A tyrosine on a helix of S-adenosylmethionine decarboxylase proenzyme, the target, marks one end of the site examined here. From it, charged side chains run along the helix toward a loop bearing leucine and isoleucine. All structures and binding outcomes below are model predictions, not measurements.

Target: MKKPVHKHLIIRAECNNTPTDQYVVEKWMRELIRDIGMLICKGPISAYVDEPGNRGLTCVTIIETSHVSMHVWDESDPGLVQLDVYTCGPFDTKIVFNKLKKSFDPIKIQWKYLDREHDLKEVPIDK

Starting minibinder: MSEDEQFDAILDAAISELEENGADDEDLEYIRDLHEQYRERGSVERFREQLASEVAFFIRFVARRQ

Backbone model:
């Protein structure tokens, strides 16, 4: 068994092409998990909250010993996508950013990359 | 039946069902990629379970897109 690598990539993106369809987001999630070389354990599971002032889509997937989640807030222009990629195995972060760029047309991307095994410290990303 | 033959049989059934329901080449490629990933490090039992879930999802996805 490979030694666990506990990294958490947290992304905030302002996007011109914000997804709002649950099936579109679930498909995107499945493809992302394949692309980073992880196996789905449960999900994706998604729900849309249609409450004025709080409209948005949440999609969560359990991967082997970790999770990937996405929130979409569609009341703003540009829309807001929040993505969490937490893994216990190595993955190429460039794959995540490239898929976001190709799919959602972000105009602003912010991120943190954390080592959750060692002091929750922020670590350099491999771009 | 060997494990390799079981992996292939599960894939073939899934591909056939998805083709009958109008899945496109990109969706089929996703399924073929899963087959490779599970052959490398998964189990036949896990592949069968996951692929059943994937097929059910993609049939619904294709139906909603049409």
């Amino acid at each position: 068994m490979k030694k666990p690598v506990h990294k958490h990539l947290i992304i905030r993106a302002e996007c011109n092409n914000t997804p709002t369809d649950q099936y579109v987001v679930e498909k995107w999630m499945r493809e992302l998990i394949r692309d980073i070389g992880m196996l789905i354990c449960k999900g994706p599971i998604s729900a849309y909250v249609d409450e004025p002032g709080n409209r948005g889509l949440t999609c969560v997937t359990i991967i082997e010993t970790s999770h990937v989640s996405m929130h979409v807030w569609d009341e703003s222009d540009p829309g807001l996508v929040q993505l969490d990629v937490y893994t216990c195995g190595p993955f190429d972060t460039k794959i995540v950013f490239n898929k976001l760029k190709k799919s959602f047309d972000p105009i602003k991307i912010q991120w943190k990359y954390l080592d959750r095994e060692h002091d929750l410290k922020e670590v350099p990303i491999d771009k | 039946m060997s494990e390799d033959e079981q992996f292939d049989a599960i894939l073939d059934a899934a591909i056939s069902e998805l083709e009958e329901n109008g899945a496109d080449d990109e969706d089929l490629e996703y399924i073929r990629d899963l087959h490779e990933q599970y052959r490398e490090r998964g189990s036949v039992e896990r592949f069968r379970e996951q692929l059943a879930s994937e097929v059910a999802f993609f049939i619904r996805f294709v139906a909603r897109r049409q």

The binder's second helix faces target K27, R30, E31, R34 and the loop around L39. Its third helix runs from target I40 past R30 to Y23. Every change is to the binder, and each mutant is compared with the parent, the best design so far.

## Mutant 1

Q50L + F61E is strongly disfavored by the calculation. In the parent's third helix, Q50 rests on target I40, and F61 covers target Y23, V24 and K27. The mutant has no reliable pose. Glutamate probably suits this largely nonpolar patch poorly, though Q50L may contribute.

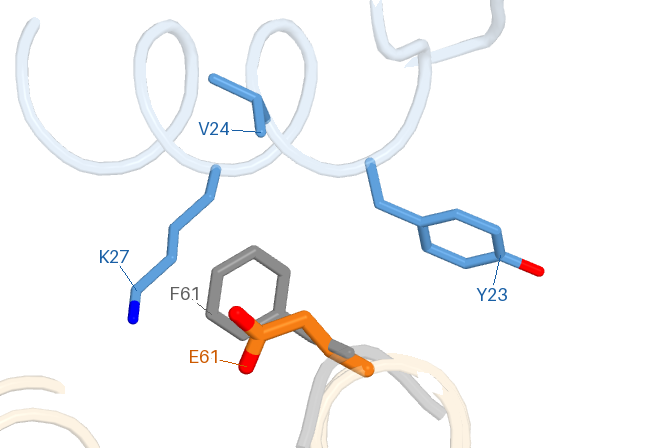
Binder F61E beside target Y23, V24 and K27, with the old side chain gray, the new one orange and target residues blue. Throughout, dashed lines are the polar contacts of just the one model drawn; a bond that most other predictions lack is treated as absent in the text.

## Mutant 2

With Q37T + R60M, the modelled interface deteriorates sharply. On the second helix, T37 gives up glutamine's hydrogen bond to the target R34 backbone and packs against target L39. M60 settles onto target Y23, which arginine only grazed. Elsewhere, binder Y30 leaves target E31 and binder F58 leaves target K27, losses that may outweigh the new packing.

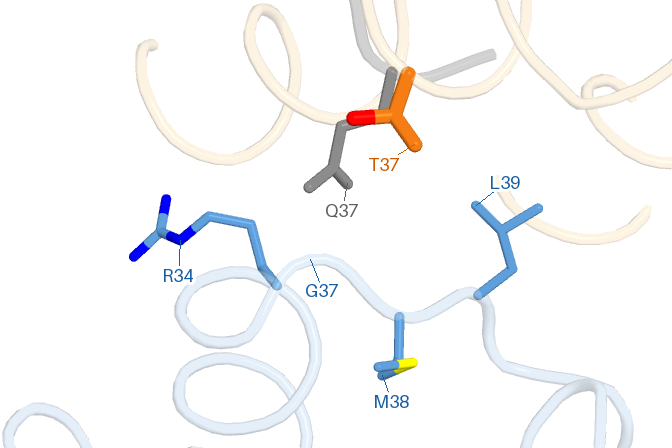
Binder Q37T near target R34, G37, M38 and L39.

## Mutant 3

F57Y + F61Y underperforms badly in silico. Y57 keeps phenylalanine's packing on target Y23, E26, K27 and R30, adding a hydrogen bond to the Y23 backbone. Y61, however, retains only Y23, and binder D27 loses its salt bridge to target K27. The hydroxyls may be hard to accommodate without shifting the rings.

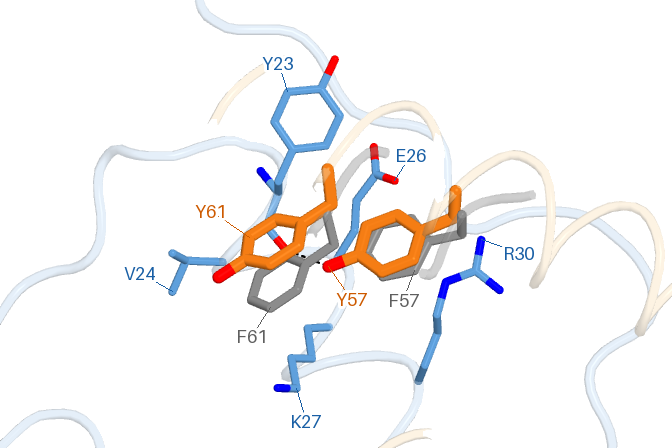
Binder F57Y + F61Y against target Y23, V24, E26, K27 and R30.

## Mutant 4

The calculation heavily disfavors D27E + E54K. Binder D27 and E54 form salt bridges with target K27 and R30 in the parent, whereas the mutant cannot be placed with confidence. D27E preserves charge, so lysine facing arginine is the likelier problem.

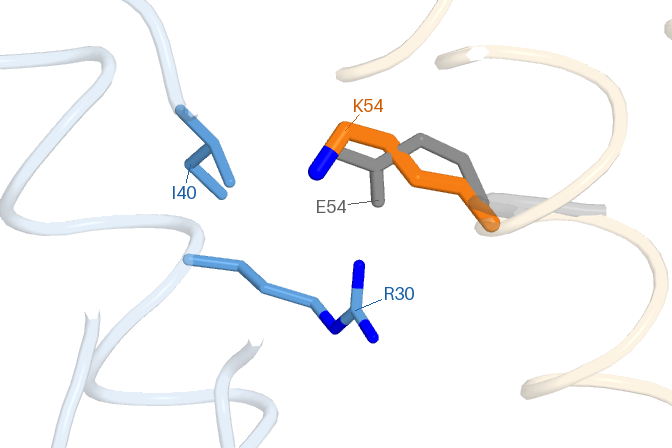
Binder E54K, laid onto the parent's pose, near target R30 and I40.

## Mutant 5

Q37N + R46E falls far below the parent in silico. The shorter N37 hardly reaches target R34 or L39. E46 loses arginine's hydrogen bond to the target I40 backbone and sits near target E64, where repulsion is plausible. Binder F58 and F61 also slip off target K27.

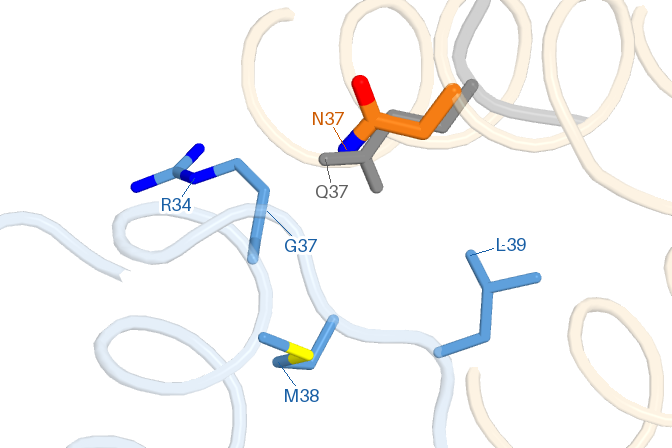
Binder Q37N near target R34, G37, M38 and L39.

## Mutant 6

S53Y + F58W is disfavored by the calculation. Serine only brushed target R30, while Y53 reaches target G43 and hydrogen-bonds to the P44 backbone. W58 extends phenylalanine's packing from target K27 to R30. Yet the salt bridge from binder D27 to target K27 disappears, suggesting that the bulkier rings displace existing contacts.

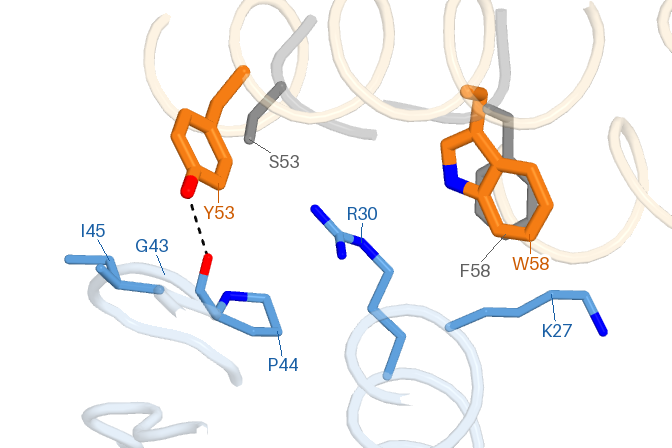
Binder S53Y + F58W with target K27, R30, G43, P44 and I45.

## Mutant 7

The modelled interface deteriorates severely with F57K + F61V. Both rings covering the target helix from Y23 to R30 are gone, and no dependable pose emerges. Valine offers less surface, and lysine probably brings unwelcome charge toward target K27 and R30.

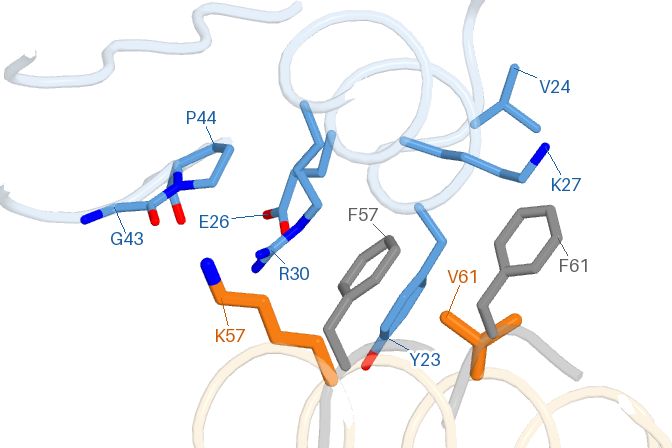
Binder F57K + F61V, laid onto the parent's pose, with target Y23, V24, E26, K27 and R30.

## Mutant 8

Y38D + R64E underperforms by a wide margin in silico. Binder Y38 packs on target L39 in the parent, while binder R64 pairs with target D21 and leans on Y23. The mutant's placement is uncertain. Either acid could be responsible, since one would face a leucine and the other an aspartate.

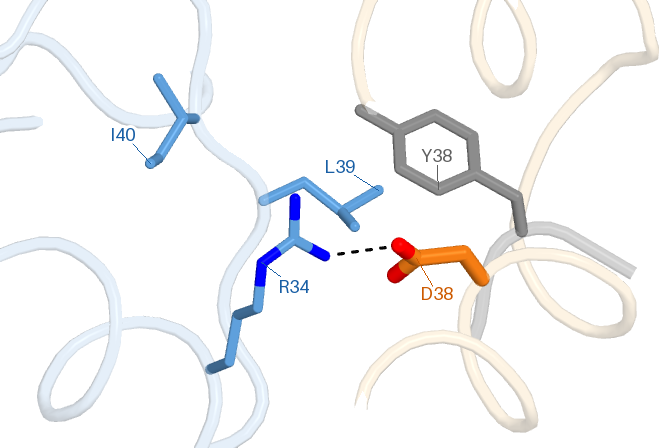
Binder Y38D near target R34, L39 and I40.

## Mutant 9

Q37M + R64V is favored by the calculation and becomes the parent. M37 trades a backbone hydrogen bond for packing on target R34, G37 and L39. V64 stays on target Y23 but gives up the salt bridge to D21. Methionine's long, flexible, nonpolar chain plausibly fits the start of the target loop, though the changes are not tested separately.

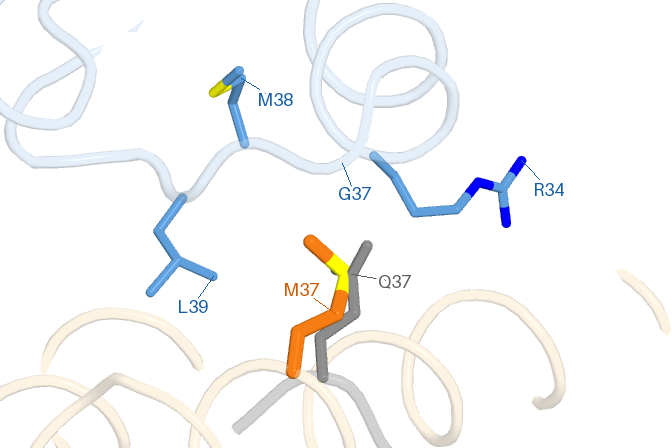
Binder Q37M against target R34, G37, M38 and L39.

## Mutant 10

For D33S + F57I, the modelled interface deteriorates greatly. The changes remove binder D33's packing and salt bridge with target R34, along with F57's broad coverage of the target helix. No convincing pose remains. Serine lacks the charge, and branched isoleucine is probably a poor substitute for a flat ring.

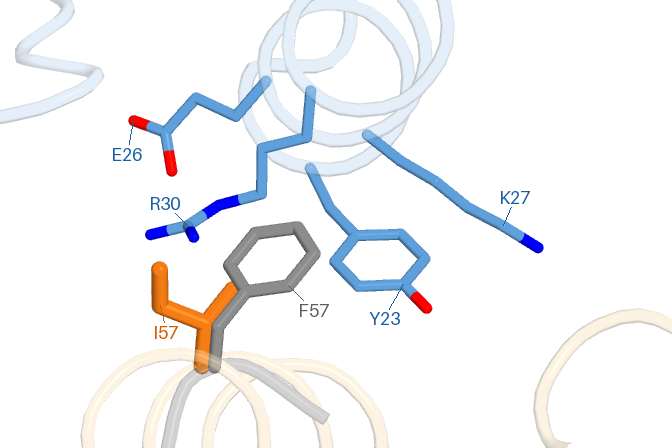
Binder F57I near target Y23, E26, K27 and R30.

## Mutant 11

E19R + D24S performs about like the parent in silico and is not kept. Position 19 lies in the binder's first helix and position 24 in the following loop. Neither contacts the target consistently before or after, which probably explains the tolerance for altered charge.

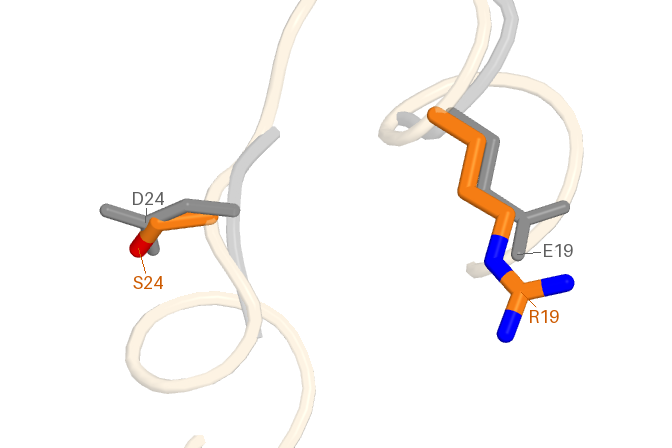
Binder E19R + D24S, with no target residue close enough to draw.

## Mutant 12

D25E + V64S outperforms the parent in silico and replaces it. Position 25, on the second helix, has no lasting target contact with either acid. S64 touches target Y23 as valine did. Binder E54 stops packing on target R30 but keeps its salt bridge. These contacts do not explain the gain.

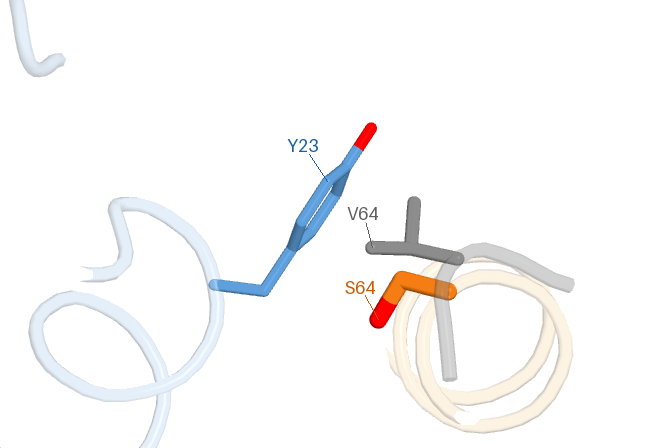
Binder V64S beside target Y23.

## Mutant 13

E29D + F57M is strongly disfavored by the calculation, which finds no trustworthy pose. Binder E29 only skims target R34 in the parent, whereas F57 lies across target Y23, E26, K27 and R30. Losing the ring is the likelier cause, with hydrophobicity alone apparently insufficient.

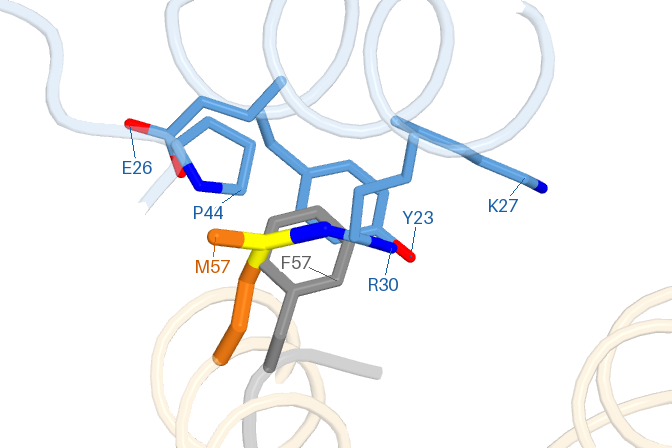
Binder F57M near target Y23, E26, K27 and R30.

## Mutant 14

R41F + F57E underperforms severely in silico. In the parent, binder loop residue R41 hydrogen-bonds to the target G37 backbone and packs on L39, near the like-charged K2. The mutant has no well-defined pose. Replacing F57's ring with an acid near target E26 could be enough, leaving the effect of R41F unclear.

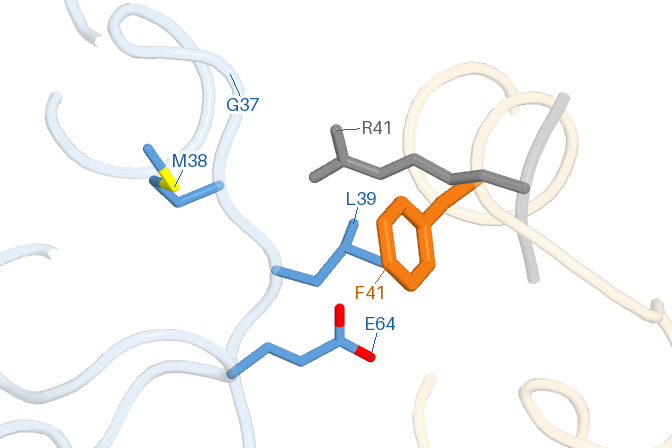
Binder R41F, laid onto the parent's pose, near target G37, M38, L39 and E64.

## Mutant 15

With D27S + R41L, the modelled interface deteriorates drastically. S27 scarcely touches target K27, losing the salt bridge but also removing a like charge near target E31. L41 keeps the packing on target L39 without the hydrogen bond to G37. Either lost polar contact could matter.

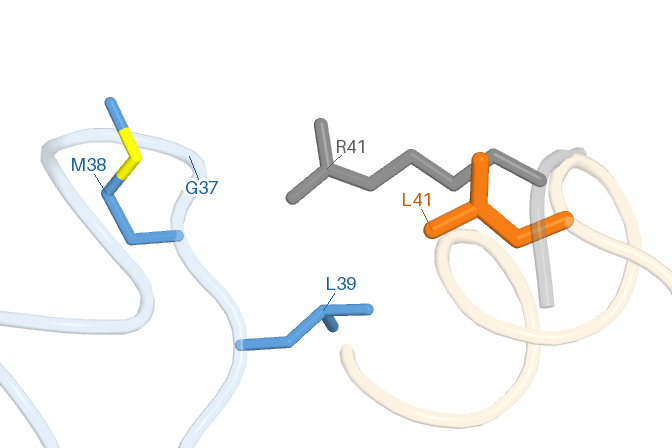
Binder R41L near target G37, M38 and L39.

## Mutant 16

The calculation strongly disfavors R46H + E54K. In this parent, binder R46 pairs with target E64 and binder E54 with target R30. The mutant yields no credible pose. Histidine is shorter and mostly neutral, and lysine again faces arginine, so both changes probably undermine charge pairing.

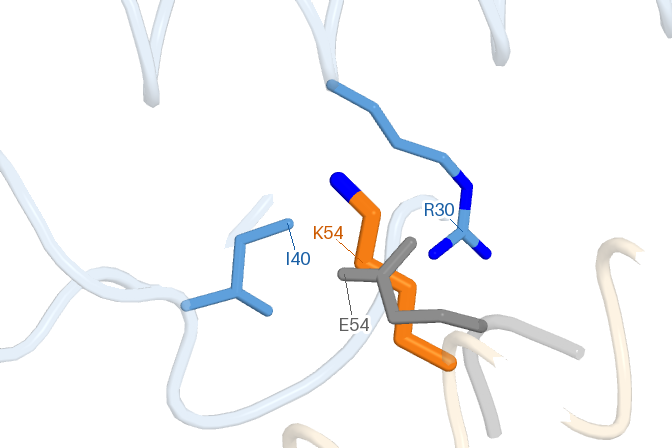
Binder E54K, laid onto the parent's pose, near target R30 and I40.

## Mutant 17

E29Q + R41L leaves the modelled interface about as good as before, and the parent stays. Q29 grazes target R34 as glutamate did. L41 loses the hydrogen bond to target G37 and only brushes L39. Since R41L is tolerated here, D27S is the likelier cause of the decline in mutant 15.

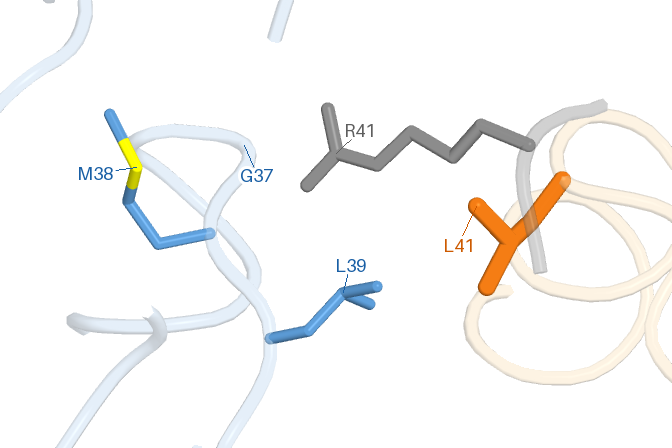
Binder R41L beside target G37, M38 and L39.

## The resulting design

The best design is mutant 12, carrying D25E + Q37M + R64S relative to the start. It far outperforms the starting binder in silico, and its interface is predicted with confidence.

Final sequence: MSEDEQFDAILDAAISELEENGADEEDLEYIRDLHEMYRERGSVERFREQLASEVAFFIRFVASRQ

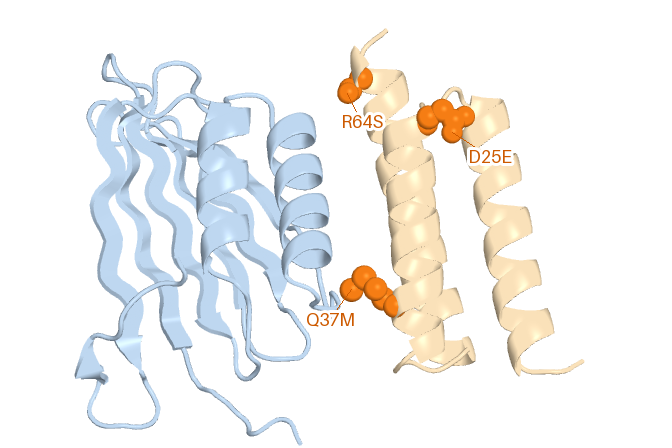
The final complex, with the target pale blue, the binder pale orange and side chains that differ from the start as orange spheres.

## What this target wants

The predictions favor phenylalanines at binder positions 57 and 61, covering the target helix around Y23 and K27, with F58 alongside. Every mutant replacing F57 or F61 fares much worse, although always with a second change present.

They also favor acids facing the target's basic side chains: binder D27 for K27, E54 for R30 and D33 for R34. Binder Y30 packs along the same stretch. At the target loop, the favored arrangement has binder M37 and Y38 on L39, Q50 on I40 and R46 paired with E64.

Binder position 64 can be small and uncharged, while positions 19, 24 and 41 appear to allow some variation. The calculations argue against lysine at binder position 54, acids in place of the interface rings or R46, short polar residues at 37, and extra bulk at 53 and 58 together.